Scientist: What is the target?

Colleague: It is a bacterial protein annotated as the type IV secretion system putative lipoprotein VirB7.

Scientist: Here is its sequence: MKKIITFLSIIIFLAGCKNEPKKETFSYKRVQENTEETKTQKSANDVTINSNDQMLFDRSVIKVKSGEPVNLTLYHTGKISKEFMGHNFVLLKEGTDVDDFAQRAMVAKDTDYIPEGDETYAYTKMIGGGESDSITFDSPEPGTYVFLCTFPGHYQIMRGDFIVE

And here is the starting design, an 82-residue minibinder: MKILKLGGEEYEIEKLYIIDDDYIPPVVIARLSKNEKEIFIFFRDPKDGELYVLRQKINAENNRPTSPLTIEKVEDVEIIEV

Here is the predicted structure of the unmutated complex.
Amino acid sequence: MKKIITFLSIIIFLAGCKNEPKKETFSYKRVQENTEETKTQKSANDVTINSNDQMLFDRSVIKVKSGEPVNLTLYHTGKISKEFMGHNFVLLKEGTDVDDFAQRAMVAKDTDYIPEGDETYAYTKMIGGGESDSITFDSPEPGTYVFLCTFPGHYQIMRGDFIVE
Amino acid sequence: MKILKLGGEEYEIEKLYIIDDDYIPPVVIARLSKNEKEIFIFFRDPKDGELYVLRQKINAENNRPTSPLTIEKVEDVEIIEV
Repeated sequence: MKKIITFLSIIIFLAGCKNEPKKETFSYKRVQENTEETKTQKSANDVTINSNDQMLFDRSVIKVKSGEPVNLTLYHTGKISKEFMGHNFVLLKEGTDVDDFAQRAMVAKDTDYIPEGDETYAYTKMIGGGESDSITFDSPEPGTYVFLCTFPGHYQIMRGDFIVE
Repeated sequence: MKILKLGGEEYEIEKLYIIDDDYIPPVVIARLSKNEKEIFIFFRDPKDGELYVLRQKINAENNRPTSPLTIEKVEDVEIIEV
């Protein structure tokens, strides 16, 4: 009989002694599970960037790999409409004068705040709170490029580096 | 030199974007101190026809926000050159 019992032995142990690694146990293995494995499967060229009612992007640096398409989605996580707090994502070609471009952009309402010419690699639509827009483009040559929002006045704060490696 | 007069206060304009119609109000960047600027974005709300200003203070060196963004109704505004 198992006295067992004596279950206290139990308490034993310690129980389980060296073994009781468990409970917490496989947590580690699940560590990988609790990490949305999707995160590890997401390509560097699948880019998400958020913007908001505080006139901010949530990223000031974006890194992608050359030689692959870039899929970029801009979200506007705020509630203010496009007419007052519009945001876009505009990626400039190397050597573009950012201040000059942004000034011409703010009066380019008829072209969704994108000046005529070929100074951009890609751009989203202008969007308002609760909206999103997705674009796909070939990555530029390796280098560092500027991205910005061209809604009037926003580029002073809403800009960053787009790094192609 | 241009001065923005807003609500009884005066601001030294460092940069002014001239927007030539009622659809896009002026953007003003004013120097507050050696280390601080303020961005003013004027707009007209189509719901009431009134003029509003979006305001935010920024660090003069790196343009990072130093205040929350606020929106207020404009009662008295004037831009003058001295």

Where on the target does it sit?

Colleague: Mostly against loops around Met55, Phe84 and Pro152 to Ile157, and beside a helical stretch carrying Gln103, Met106 and Val107. All the structures and binding outcomes here are computed, not measured.

Scientist: Is it correct to say that the Y17L variant outperforms the starting design in binding the target?

Colleague: Correct; it is predicted to outperform it. The binder's Tyr17, on strand 3, lies against the target's Gln103 and Met106 and hydrogen bonds to Tyr155 and Gln156. Leucine keeps the packing and gives up the hydrogen bonds, and the pose shifts. Nonpolar contact seems to matter more here than the hydroxyl. This variant becomes the reference, the best design so far, on which the next trial builds.

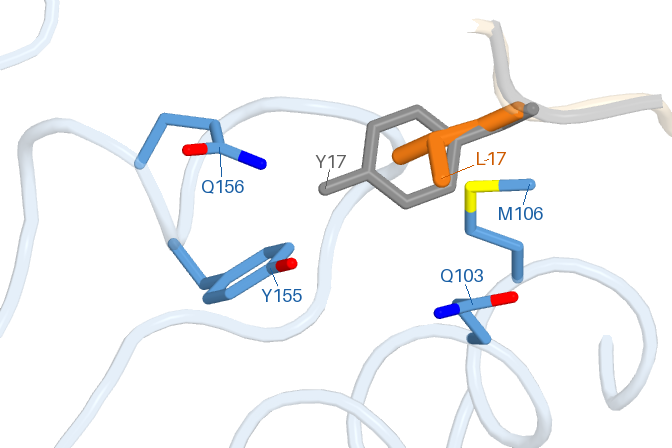
Y17L beside target Gln103, Met106, Tyr155 and Gln156, with the old binder laid onto the new pose, the old side chain gray, the new one orange and target residues blue. Dashes in these pictures mark polar contacts in a single prediction; only those that persist from model to model count as bonds in the text.

Scientist: Is E50N+N63S+I71L likely to make the binder stickier?

Colleague: No, likely far less sticky, so the reference stays. In the reference, the binder's Glu50 has no lasting contact, Ile71 grazes the target's Ile80, and Asn63 reaches from a loop to hydrogen bond with the backbone of target Gln156. Serine may be too short for that, but the variant cannot be placed reliably, and the blame could lie with any of the three.

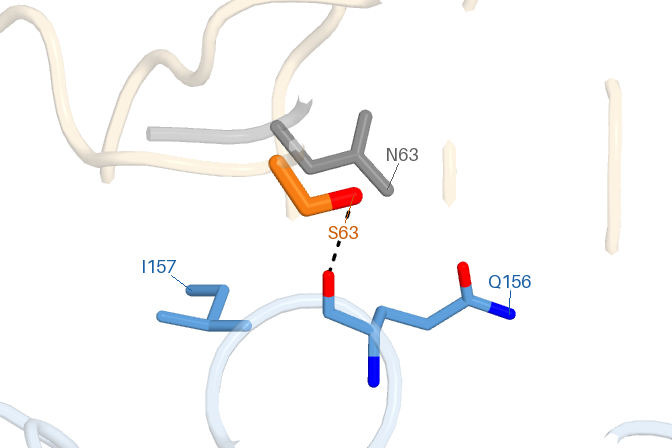
N63S with target Gln156 and Ile157.

Scientist: True or false: relative to the reference, K15R+D21H would favor binding.

Colleague: False; it is predicted to disfavor binding strongly and is dropped. The binder's Lys15, on strand 3, forms a salt bridge with the target's Asp99 and a hydrogen bond to Tyr155, while the binder's loop residue Asp21 has no regular partner. Arginine keeps the charge but changes its shape and reach, which might spoil that arrangement. With two substitutions and no dependable pose, that is only a guess.

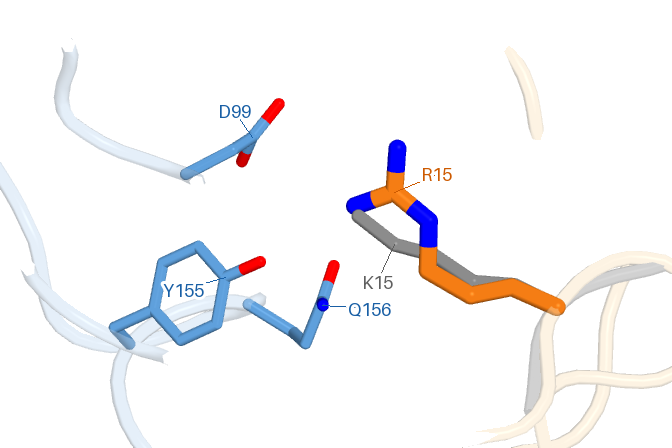
K15R laid onto the earlier design's pose, near target Asp99, Tyr155 and Gln156.

Scientist: Should I expect P68E to leave binding intact, or change it?

Colleague: Expect a change for the worse, so we keep the reference. The binder's Pro68 only brushes the target's Gln54, and the glutamate variant has no trustworthy pose. Proline may stiffen this loop, where neighboring Leu69 makes a backbone hydrogen bond to target Gln54, but the contacts do not establish a cause.

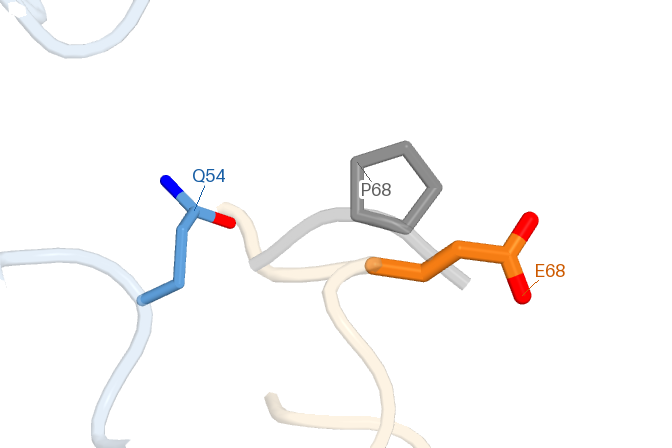
P68E laid onto the earlier design's pose, near target Gln54.

Scientist: How does E72F+D76H change affinity for the target?

Colleague: It probably lowers it sharply and is set aside. Neither the binder's Glu72, on strand 7, nor its loop residue Asp76 holds a contact with the target, and the variant's placement is uncertain. Two negative charges go, but the contacts leave the loss unexplained.

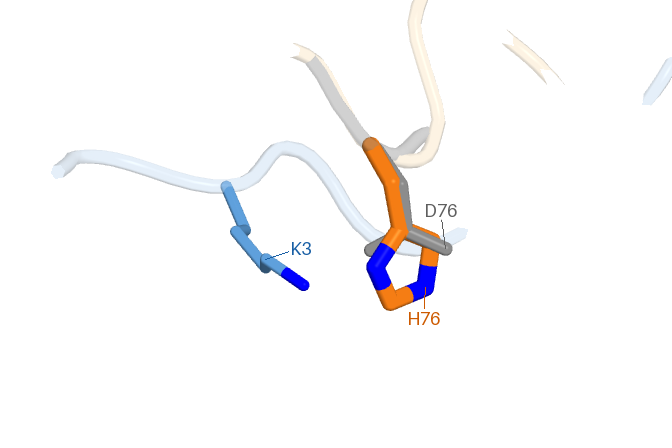
D76H laid onto the earlier design's pose, with target Lys3.

Scientist: Would it be correct to say that D21H+P46K+L54F outperforms the reference?

Colleague: Correct; it is predicted to do so by a wide margin, and all three carry forward. On binder strand 6, Leu54 touches the target's Met55, whereas Phe54 lies against target Ile80, Phe84 and Met85. A broad aromatic ring suits such a hydrophobic patch. In the binder's loops, Lys46 gives up proline's contact with target Phe84, and His21, like the aspartate, has no steady partner. The pose also shifts, bringing binder Ile19 against target Pro152 and binder Leu69 against target Met55. The phenylalanine is a plausible cause, though this trial does not isolate it.

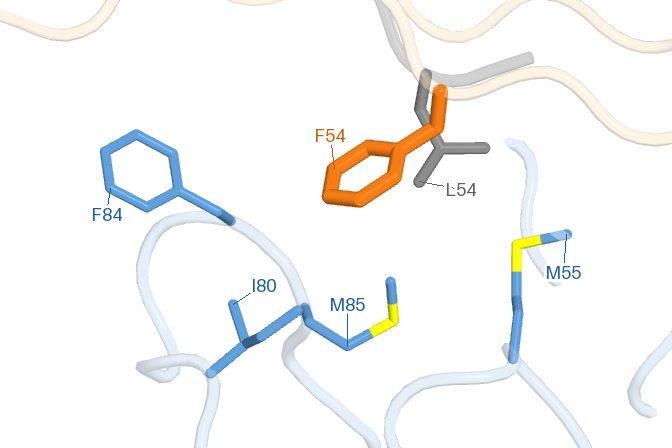
L54F with target Met55, Ile80, Phe84 and Met85.

Scientist: Is I18P likely to make the binder stickier?

Colleague: No, binding is likely about unchanged, and the reference stands. The binder's Ile18, on strand 3, has no consistent contact. Proline there meets the target's Val107, but neighboring Ile19 loses touch with target Met106 and Pro152. The gain and the loss may cancel.

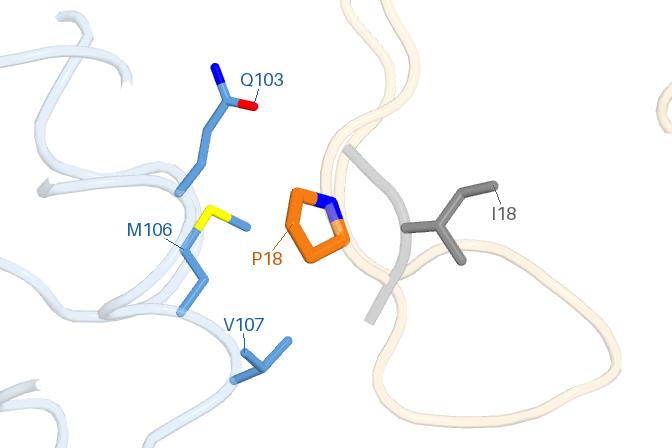
I18P with target Gln103, Met106 and Val107.

Scientist: True or false: Q56V would favor binding.

Colleague: True, according to the prediction, and it joins the reference. The binder's Gln56, on strand 6, rests against the target's Ile157, and valine does too. The likely benefit is a better match, with a nonpolar, strand-favoring side chain replacing a polar amide beside a hydrocarbon. The gain comes even though binder Leu69 loses contact with target Met55.

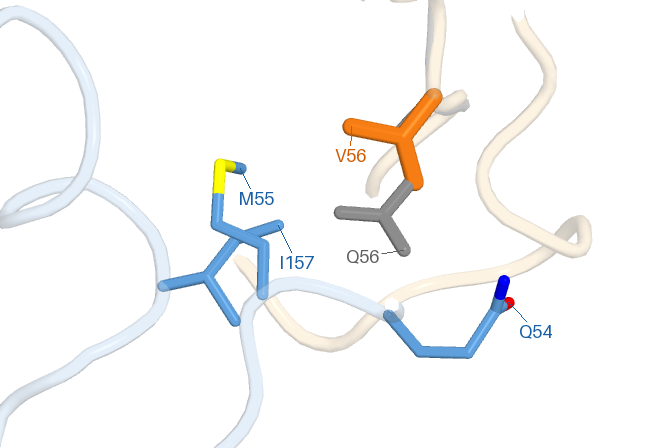
Q56V with target Gln54, Met55 and Ile157.

Scientist: Should I expect F54W to leave binding intact, or change it?

Colleague: Expect a change much for the worse, so the binder keeps Phe54. Tryptophan still reaches the target's Ile80 and Met85 but loses Phe84, and a new contact between binder His21 and target Val107 does not make up the difference. The larger double ring probably cannot settle where phenylalanine does. More hydrophobic bulk helps only if it fits.

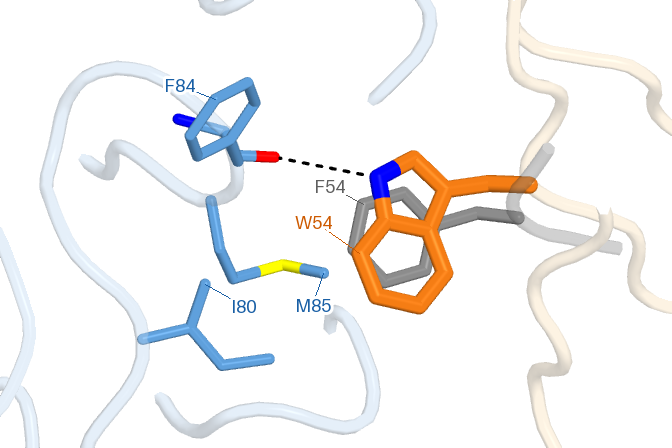
F54W with target Ile80, Phe84 and Met85.

Scientist: How does I41Y+P68N+L69V change affinity?

Colleague: It probably lowers it a great deal, and none is kept. On binder strand 5, Tyr41 retains isoleucine's contacts with the target's Met55 and Gly153 and adds a hydrogen bond to the Gly153 backbone. Binder Asn68 skims target Gln54, as proline does. Binder Val69 preserves leucine's backbone hydrogen bond and packing with Gln54 and also reaches Met55. Tyrosine might crowd the interface, but these contacts do not account for the drop, and added contacts evidently do not guarantee a better prediction.

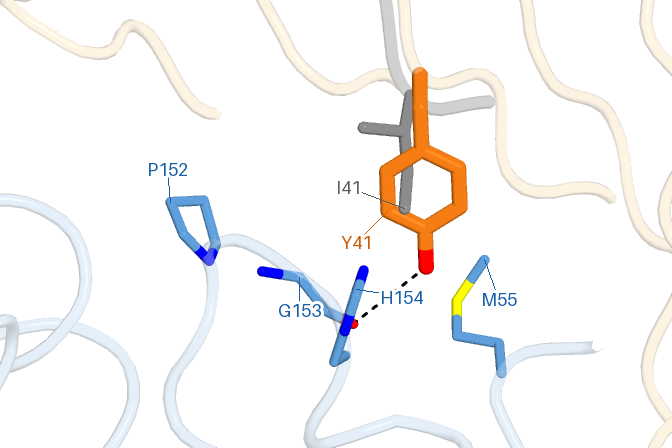
I41Y with target Met55, Pro152, Gly153 and His154.

Scientist: Is it correct that the F43G variant outperforms the reference?

Colleague: Incorrect; predicted performance is on par, so the reference is unchanged. The binder's Phe43, on strand 5, leans on the target's Phe84. Glycine leaves only a faint contact, while binder Leu69 regains target Met55. The ring seems dispensable for this interface, perhaps because binder Phe54 also covers Phe84.

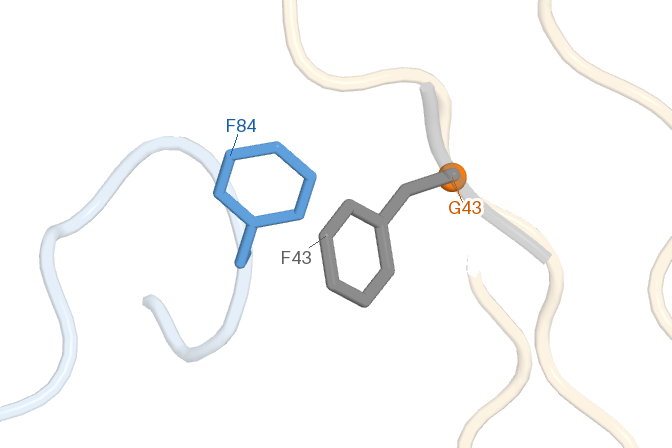
F43G with target Phe84.

Scientist: Is L17F+I19V+I24V likely to make the binder stickier?

Colleague: Yes, likely stickier, and this becomes the reference. The binder's Leu17 by now touches only the target's Met106, and phenylalanine spans both Gln103 and Met106. In the following binder loop, Val19 trades isoleucine's contacts with target Met106 and Val107 for Pro152, while Val24 loses isoleucine's contacts with Val107 and Pro152. A larger nonpolar face on the helix may help, as may a trimmer loop, but their effects cannot be separated.

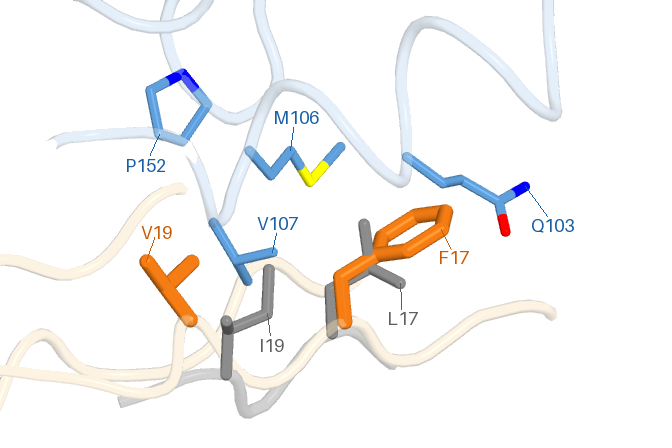
L17F and I19V with target Gln103, Met106, Val107 and Pro152.

Scientist: True or false: F17R would favor binding.

Colleague: False; it is predicted to disfavor binding heavily, so the binder keeps Phe17. Arginine still lies along the target's Gln103 and Met106 and even hydrogen bonds to Gln103. The pose shifts, however. Binder Val19, His21 and Tyr23 pick up contacts with target Val107, while binder Val27 leaves Pro152 and binder Asp45 leaves Phe84. A charged group is probably a poor replacement for a ring next to methionine.

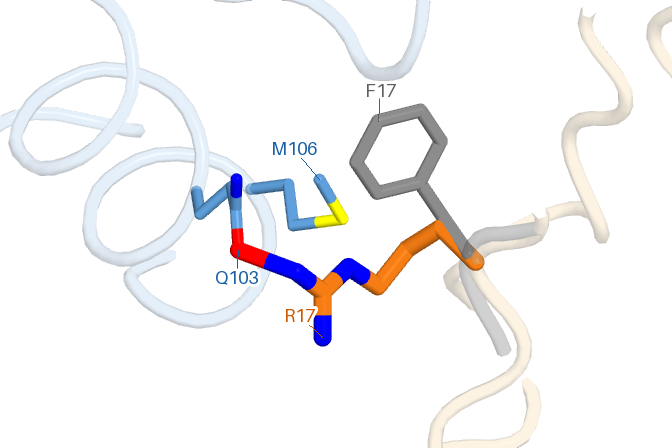
F17R with target Gln103 and Met106, the old binder laid onto the new pose.

Scientist: Should I expect F17K+D20S+N63S to leave binding intact, or change it?

Colleague: Expect it to get much worse; the reference holds. Binder Lys17 keeps the target's Met106 but loses Gln103, and binder Ser20 lacks aspartate's light contact with Val107. Binder Ser63 loses asparagine's hydrogen bonds to the backbone and side chain of target Gln156, merely grazing it and Ile157. Binder Asp45 also parts from target Phe84. A positive charge at 17 and serine at 63 each appear in an earlier setback, so both are suspects.

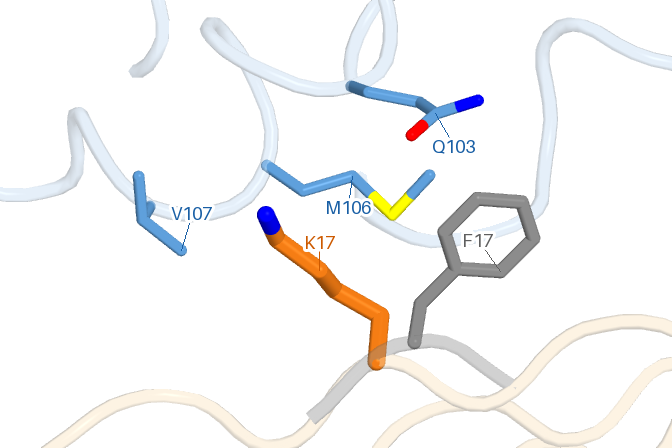
F17K with target Gln103, Met106 and Val107.

Scientist: How does P26F+P68E change affinity?

Colleague: It probably raises it, and both are adopted. Binder position 26, on strand 4, has no stable target contact as either residue, and binder Glu68 only brushes the target's Gln54, like proline. The effect looks indirect, because the pose shifts. Binder Val19 gains target Met106, and binder Asp20 forms a backbone-to-backbone hydrogen bond with Met106 and nestles against Val107, although binder Asp45 loses Phe84. P68E alone is unfavorable in an earlier reference, so either P26F outweighs it or its effect depends on the surrounding design.

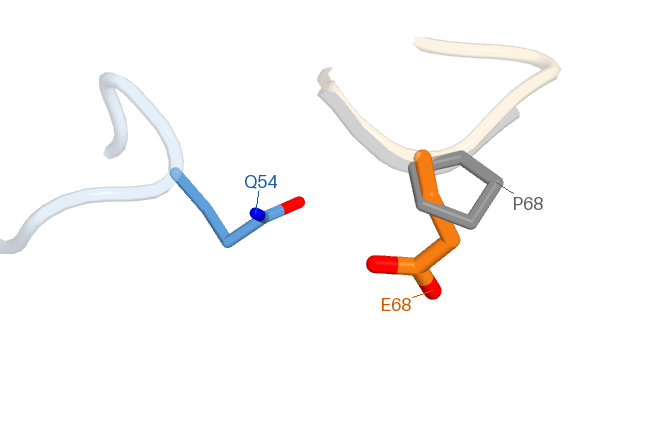
P68E with target Gln54.

Scientist: Which design is best overall?

Colleague: That last variant, which is predicted to bind far better than the start, with a confidently modelled interface. It carries Y17F+I19V+D21H+I24V+P26F+P46K+L54F+Q56V+P68E.

Its sequence is: MKILKLGGEEYEIEKLFIVDHDYVPFVVIARLSKNEKEIFIFFRDKKDGELYVFRVKINAENNRPTSELTIEKVEDVEIIEV

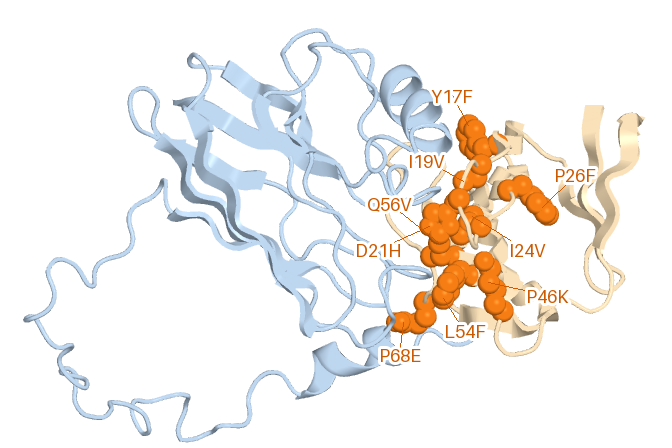
The final complex, with the target pale blue, the binder pale orange and side chains that differ from the start as orange spheres.

Scientist: So what does this target want from a binder?

Colleague: The predictions favor well-fitted nonpolar side chains: phenylalanine or leucine at binder position 17 against the target's Met106, phenylalanine at 54 against Ile80, Phe84 and Met85, and valine at 56 against Ile157. The binder's Val27, Ile29, Ile39, Ile41 and Ile58 extend that surface over target Met55, Gly153, Gln156 and Ile157, though none is tested alone.

The best model also has polar anchors, with binder Asn63 bonding to target Gln156, the Leu69 backbone to Gln54, and the Asp20 backbone to Met106 and Tyr113. Nearby, binder Asp22 forms a salt bridge with target Lys109, and binder His21 fits against Glu83, Tyr113, Phe151 and Pro152.

The predictions disfavor a positive charge at binder position 17, tryptophan at 54 and, less certainly, serine at 63. They also argue against adding a hydrogen bond at the expense of a good hydrophobic fit.